# A nanobody interface on a CULT domain-containing protein from Labilithrix

The surface covered by the nanobody, on a CULT domain-containing protein from Labilithrix, combined hydrophobic strand residues with a loop bearing arginines, cysteine and alanines. All structures and outcomes below were computed, and they remain plausible predictions untested by experiment.

Target sequence: MDARTPERPSSSEAESDTRASEEPWVRCADCSAEIAPVAAAISVNGAHLHEFVNPSAITFVVRCFAQAPGAVGVGERSTTWTWFPGFAWEIELCRRCAAHVGWSFHGVSVFYGLIRDRLV

Starting nanobody: QVQLQESGGGLVQAGGSLRLSCAASGRTFSLYIMGWFRQAPGKEREFVAAVNSSGGSTYYADSVKGRFTISRDNAKNTVFLQMNSLKPEDTAVYYCAGIREWGFSADGKYLRYWGKGTQVTVSS

Modelled complex:
């Protein structure tokens, strides 16, 4: 059992957006709806950013968050091909426009992997 | 490449019931997560309910849990929203949505399809 919880993002990665600190939210790229607080950014397995490939050979660059109140989980929860061992994933959609913004991961804790190029 | 058409909206008294239908056309209805969203006057669109592609799992906004039921019939390419115990705050245009679970385009773009909406008005 890994007793570690995800910690705050490293200062360099989290602070890369300090010029955008007037914007407290990461937003849906399609409709600008608030998806996750910038302050909710975390590192998982030592990194805030992860690059993954799904079974259809599509690459996603994923940012990790502790909370994503602007997203709704709608897919079946599954461990199949999970990118985070010990966690089941669930598809997350923008609550306003249904854009696929990422996944939630459910295990010892819950966190969100949001697709970087679908956020602003 | 899914076209969606809602029906079943109308005027209903508070406490009443209404059943919305969404007819889908297209080759791959069974590959889609189907959902309902709504938009009240002066408010942003919000999620109401969704059902996975097989029909085995359903999801609801807290404001409608216990009152609304989503279902689908993949043989008829139709999704339904049974709305019971309706309240004036349920008044909105209701939109059917289809969201492809897999098969995003080669550039990773998300595919979403929307119906044109059907008005539901709940009077006191």
């Amino acid at each position: 059992m890994d007793a570690r919880t995800p910690e705050r993002p490293s200062s360099s990665e989290a602070e890369s957006d300090t010029r955008a600190s007037e914007e407290p939210w990461v937003r849906c790229a399609d409709c600008s709806a608030e998806i996750a607080p910038v302050a909710a950014a975390i590192s998982v397995n030592g990194a805030h950013l992860h690059e993954f490939v799904n079974p259809s050979a599509i690459t996603f660059v994923v940012r990790c968050f502790a909370q994503a109140p602007g997203a709704v989980g709608v897919g079946e929860r599954s461990t199949t091909w999970t990118w985070f061992p010990g966690f089941a994933w669930e598809i997350e959609l923008c609550r306003r426009c249904a854009a696929h913004v990422g996944w939630s991961f459910h295990g010892v804790s819950v966190f969100y992997g949001l697709i970087r190029d679908r956020l602003v | 490449q899914v076209q969606l058409q809602e029906s079943g909206g109308g005027l209903v008294q508070a406490g009443g019931s209404l059943r919305l239908s969404c007819a889908a056309s297209g080759r791959t209805f069974s590959l889609y997560i189907m959902g309902w969203f709504r938009q009240a006057p002066g408010k942003e669109r919000e999620f109401v309910a969704a059902v996975n592609s097989s029909g085995g799992s359903t999801y609801y906004a807290d404001s409608v849990k216990g009152r609304f039921t989503i279902s689908r019939d993949n043989a008829k390419n139709t999704v339904f929203l049974q709305m019971n115990s309706l309240k004036p705050e349920d008044t909105a245009v209701y939109y059917c949505a289809g969201i492809r679970e897999w098969g995003f385009s080669a550039d990773g773009k998300y595919l979403r399809y929307w119906g044109k909406g059907t008005q539901v008005t709940v009077s006191s």

Numbering is sequential along each chain, not by antibody convention, and all mutations were in the binder. Initially, binder I33, A50 and Y59 surrounded target V74, while framework residues F37, E44, F47 and W114 met the target loop from R95 to A98. CDR3 reached this loop as well as target D30, I58, I91 and L93.

## The middle of CDR3 and the edge of CDR2

Between the starting design and the S105D+A106G variant, the better predicted binder was the variant, which became the running best. Neither position held a steady target contact before or after, so the contacts left the gain unexplained.

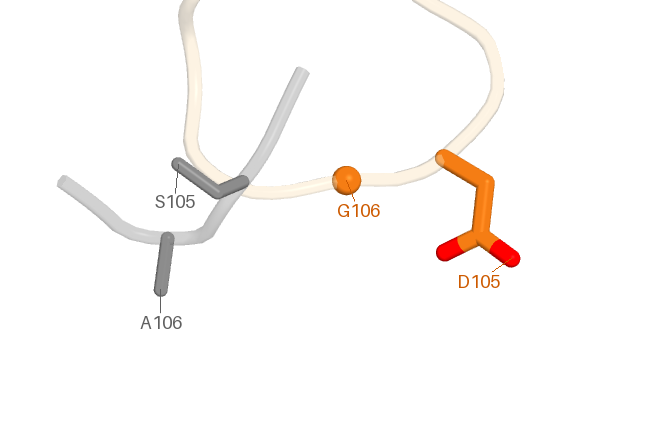
S105D+A106G, with the old binder laid onto the new pose, old side chains gray and new ones orange; target residues, elsewhere blue, are too distant to appear. Each close-up shows one of several predicted models, with close polar atoms joined by dashes; a bond that most other predictions lack is treated as absent in the text.

Modelling F104P suggested far poorer binding, and it was dropped. The phenylalanine had no persistent contact in the running best, whereas proline lay against target W83, W89 and W103, and its neighbours gained contacts too. These additions did not account for the loss.

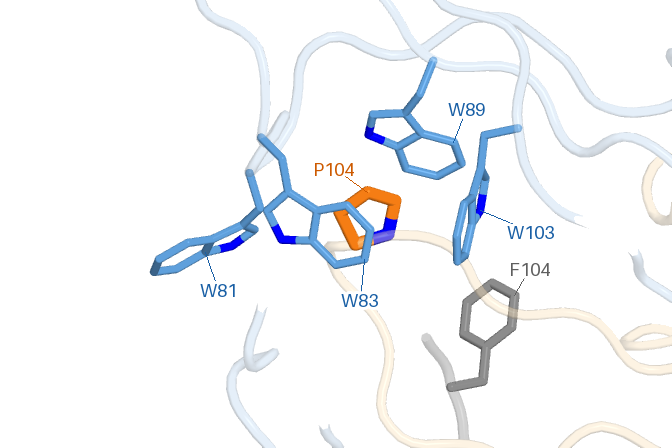
F104P with target W81, W83, W89 and W103, the old binder laid onto the new pose.

The predicted interaction suffered with S57M, so serine stayed. This CDR2 residue had grazed target E76, and the longer, nonpolar methionine found no lasting partner.

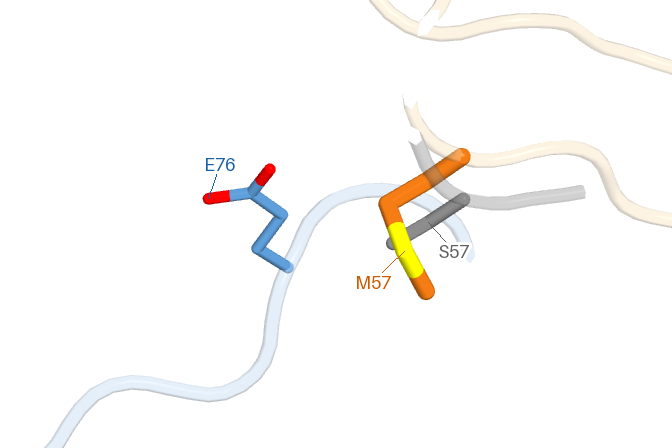
S57M with target E76.

With G103E, the complex was expected to form less readily, and glycine was retained. Neither residue steadily touched the target, so any cost may have lain in the conformation of CDR3.

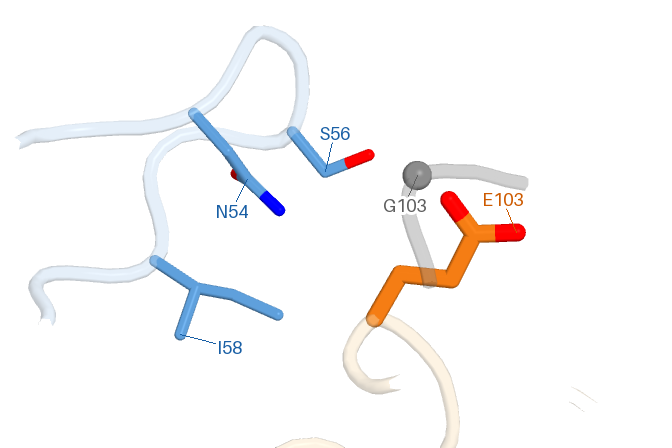
G103E with target N54, S56 and I58, the old binder laid onto the new pose.

## CDR2 and the end of CDR3

S54G+Y110F+R112L greatly weakened predicted binding and was rejected. Binder R112 had formed a salt bridge with target D30, hydrogen-bonded to the C97 backbone and rested against A98 and A99; leucine kept only A98. Binder position 110 exchanged target I91 for A99 while keeping H100, and position 54 lost a glancing contact with target E76. Losing the arginine's polar bonds was a likely cause, though not an isolated one.

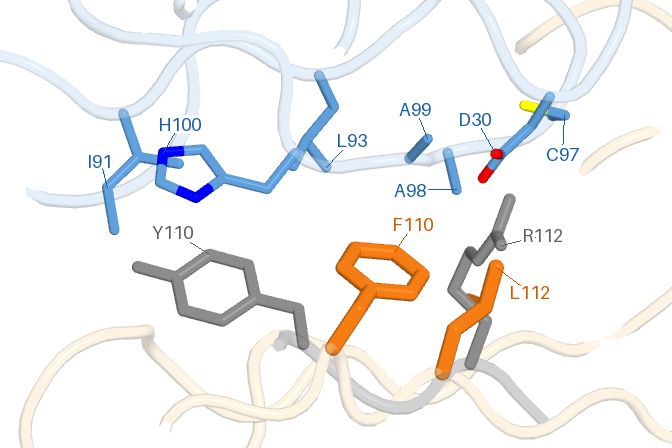
Y110F+R112L with target D30, I91 and C97 through H100.

Of the running best and the S54T+R112I variant, the better predicted binder was by far the running best. The variant could not be placed reliably on the target, leaving its contacts unknown, although isoleucine cannot supply arginine's salt bridge.

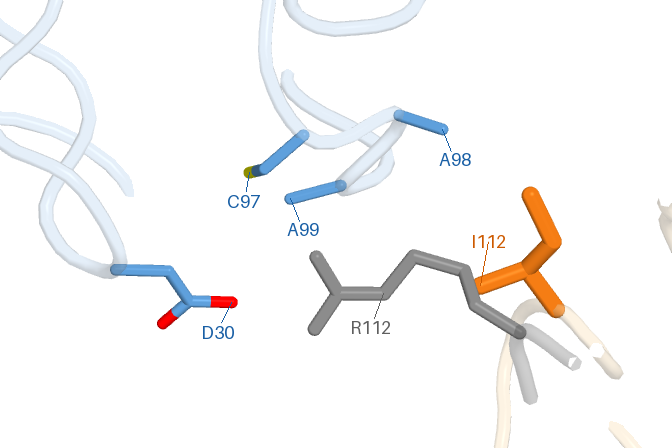
R112I with target D30, C97, A98 and A99.

## CDR3 positions 101 to 104

Modelling E101A suggested better binding, and it was carried forward. Alanine kept the contact with target I91 and added H100. Binder W102 gained a backbone hydrogen bond to target H100 and contact with I115, while binder G103 gained a backbone hydrogen bond to target N54. Removing a carboxylate beside a hydrophobic residue may have let the loop settle closer.

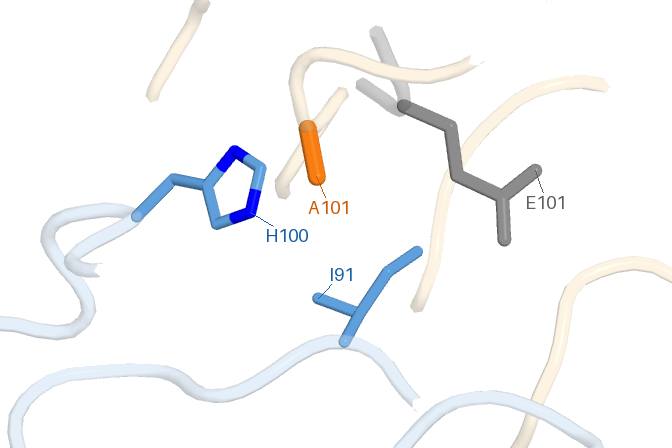
E101A with target I91 and H100.

The computed interaction suffered with A101L+F104Y, which was set aside. Leucine still met target I91 and H100, but tyrosine only brushed I58, where phenylalanine had by now lain against target N54, P55, W81 and W89. Binder W102 also lost target H100 and I115. Either larger side chain could have displaced the loop.

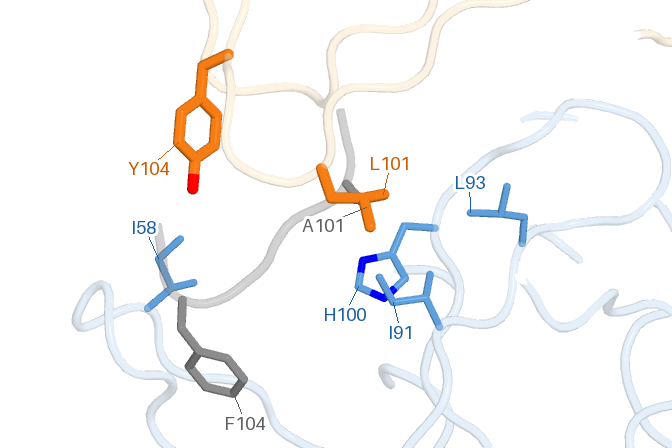
A101L+F104Y with target I58, I91, L93 and H100, the old binder laid onto the new pose.

After W102G, the complex was predicted to form less readily, so tryptophan stayed. It had touched target F60, H100, I115 and R118 and made a backbone hydrogen bond to H100. Glycine scarcely reached H100, suggesting that the broad indole ring supplied useful packing.

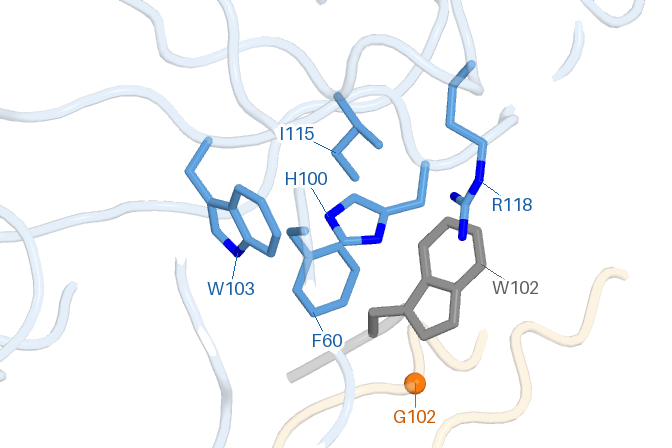
W102G with target F60, H100, W103, I115 and R118.

F104I strengthened predicted binding and entered the running best. Isoleucine gave up target N54 and P55, kept W81 and W89, and added T82, W83, W103 and F105. Binder D105 also came against target W89. The branched aliphatic side chain apparently fitted this tryptophan cluster better than the phenyl ring had.

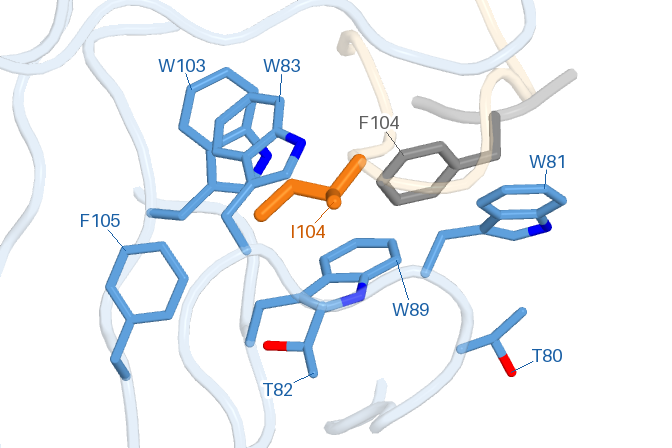
F104I with target W81, W83, W89, W103 and F105, the old binder laid onto the new pose.

## Contacts around target D30, W89 and V74

Between the running best and S57N+R112F, the predictions strongly favored the running best. Asparagine only skimmed target G75 and E76, much as serine had skimmed E76. Phenylalanine at 112 kept target A98 but lost D30, C97 and A99, and binder F37 and W114 lost target R96 and C97, respectively. Although the arginine had been near the like-charged target R118, its bonds probably outweighed any repulsion.

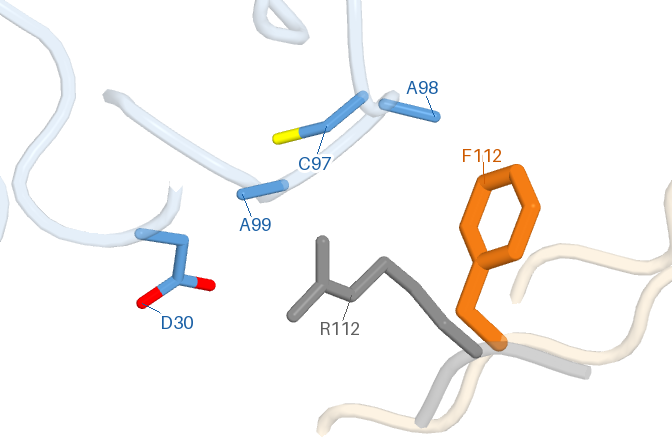
R112F with target D30, C97, A98 and A99.

Modelling D105G suggested poorer binding, and aspartate was kept. Its contact with target W89 disappeared, as did the hydrogen bond from binder G103 to target N54. New hydrogen bonds from binder positions 104 to 106 to target N54 and S56, and from binder Y110 to target A98, apparently did not compensate.

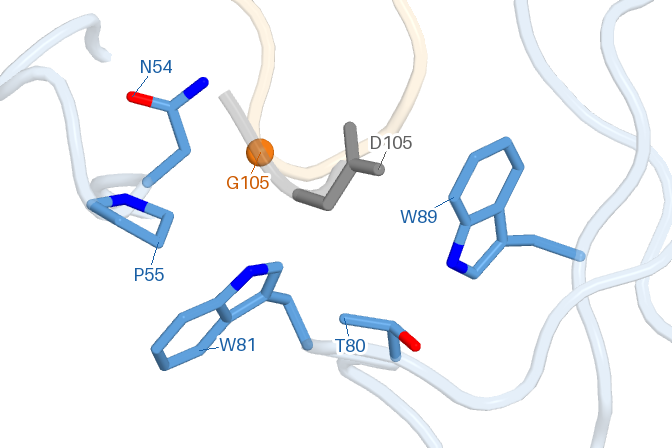
D105G with target N54, P55, T80, W81 and W89.

The predicted interaction was essentially unaffected by I33M, which was not adopted. Both hydrophobic side chains at this CDR1 position rested on target V74, seemingly to similar effect.

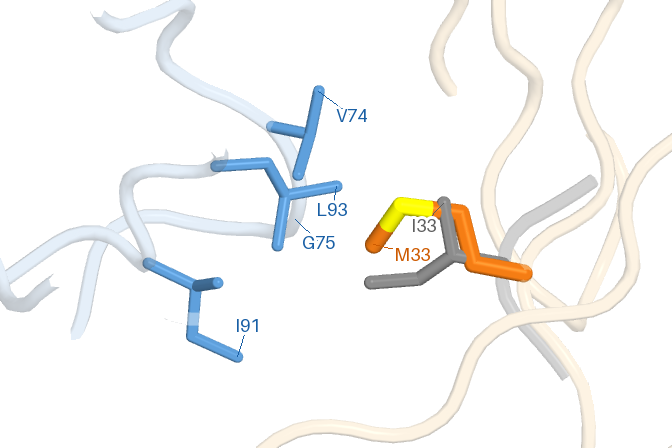
I33M with target V74, G75, I91 and L93.

## CDR3 along the tryptophan cluster and neighbouring loops

With I104P+D107G+Y110D, the complex was expected to form more readily, and all three mutations were carried forward. Proline retained target W83, W89 and W103 from isoleucine's wider set, and binder position 107 remained without a steady partner. Aspartate at 110 traded tyrosine's packing against target A99 and H100 for a salt bridge with R118. Binder W102 shifted from target H100 and I115 to I58. The new charge pair may have helped, but no mutation was isolated. Proline at 104 had fared badly earlier with the same partners, so its effect may have depended on the surrounding loop.

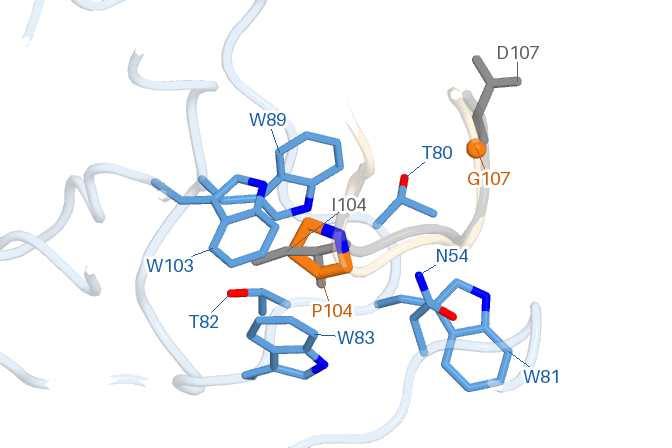
I104P+D107G with target N54, W81, W83, W89 and W103.

G103L+P104W+D105R sharply weakened modelled binding and was discarded. All three positions lost their hold: the backbone hydrogen bond to target N54, proline's seat among the tryptophans, and aspartate's contacts with target T80, W81 and W89. Binder W102 lost its backbone hydrogen bond to target W103, although binder Y59 gained a bond to the target E76 backbone. The three bulky residues were probably too much for this site together.

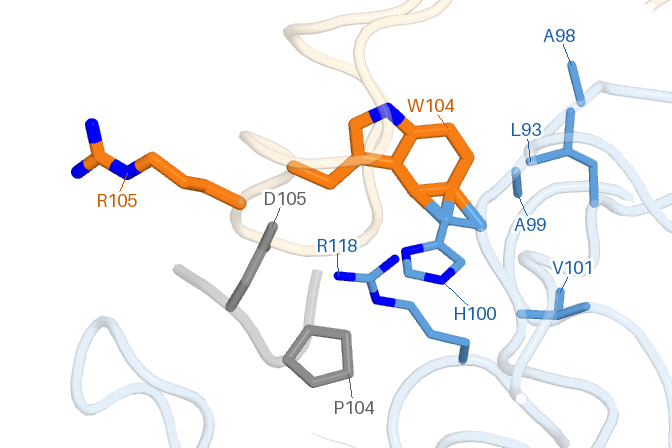
P104W+D105R with target L93, A98 through V101 and R118, the old binder laid onto the new pose.

Of the running best and S54Y+G103M+G106L, the better predicted binder was the running best. Methionine preserved the backbone hydrogen bond to target N54 and added W89. Leucine lost glycine's backbone bond to target S56, only grazing it and P55, and tyrosine lost serine's faint contact with target E76. Binder S57 and W102 gained hydrogen bonds to target E76 and H100, respectively. Replacing two glycines may have strained the loop despite these gains.

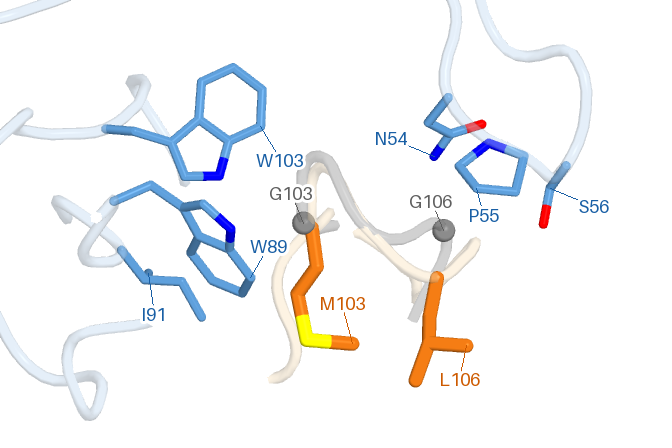
G103M+G106L with target N54, P55, S56 and W89.

## The whole interface

The best design overall carried E101A+F104P+S105D+A106G+D107G+Y110D. It was predicted to bind far better than the starting nanobody, and its interface was modelled with confidence.

Final nanobody: QVQLQESGGGLVQAGGSLRLSCAASGRTFSLYIMGWFRQAPGKEREFVAAVNSSGGSTYYADSVKGRFTISRDNAKNTVFLQMNSLKPEDTAVYYCAGIRAWGPDGGGKDLRYWGKGTQVTVSS

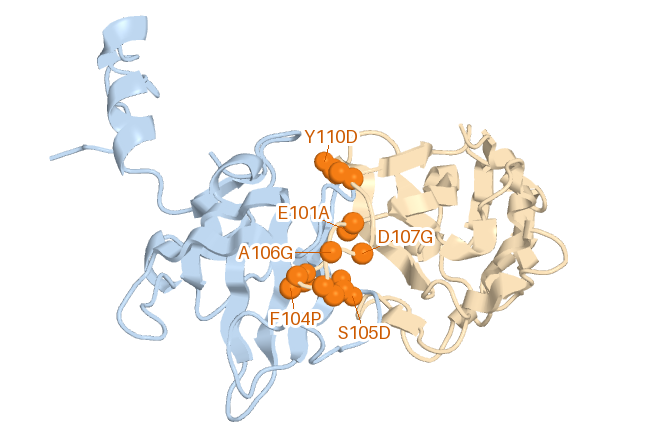
The final complex, with the target pale blue, the binder pale orange and side chains that differ from the start as orange spheres.

The predictions favored a binder that held the target loop from R95 to A99 through framework F37, E44, F47 and W114 and through CDR3 R112, which also paired with target D30. Every variant lacking that arginine fared far worse, although each carried other mutations. Hydrophobic binder residues covered target V74, with isoleucine or methionine serving about equally at 33.

Within CDR3, the predictions favored a small alanine at 101 against target I91, tryptophan at 102, and aspartate over glycine at 105. At 104 they favored a compact nonpolar residue facing the target tryptophans: isoleucine, or proline in the final loop, where binder G107 and an aspartate at 110 paired with target R118 accompanied it. They argued against removing binder R112 or W102, and against variants that put larger side chains in place of the glycines at 103 and 106, whose backbones bonded to target N54 and S56.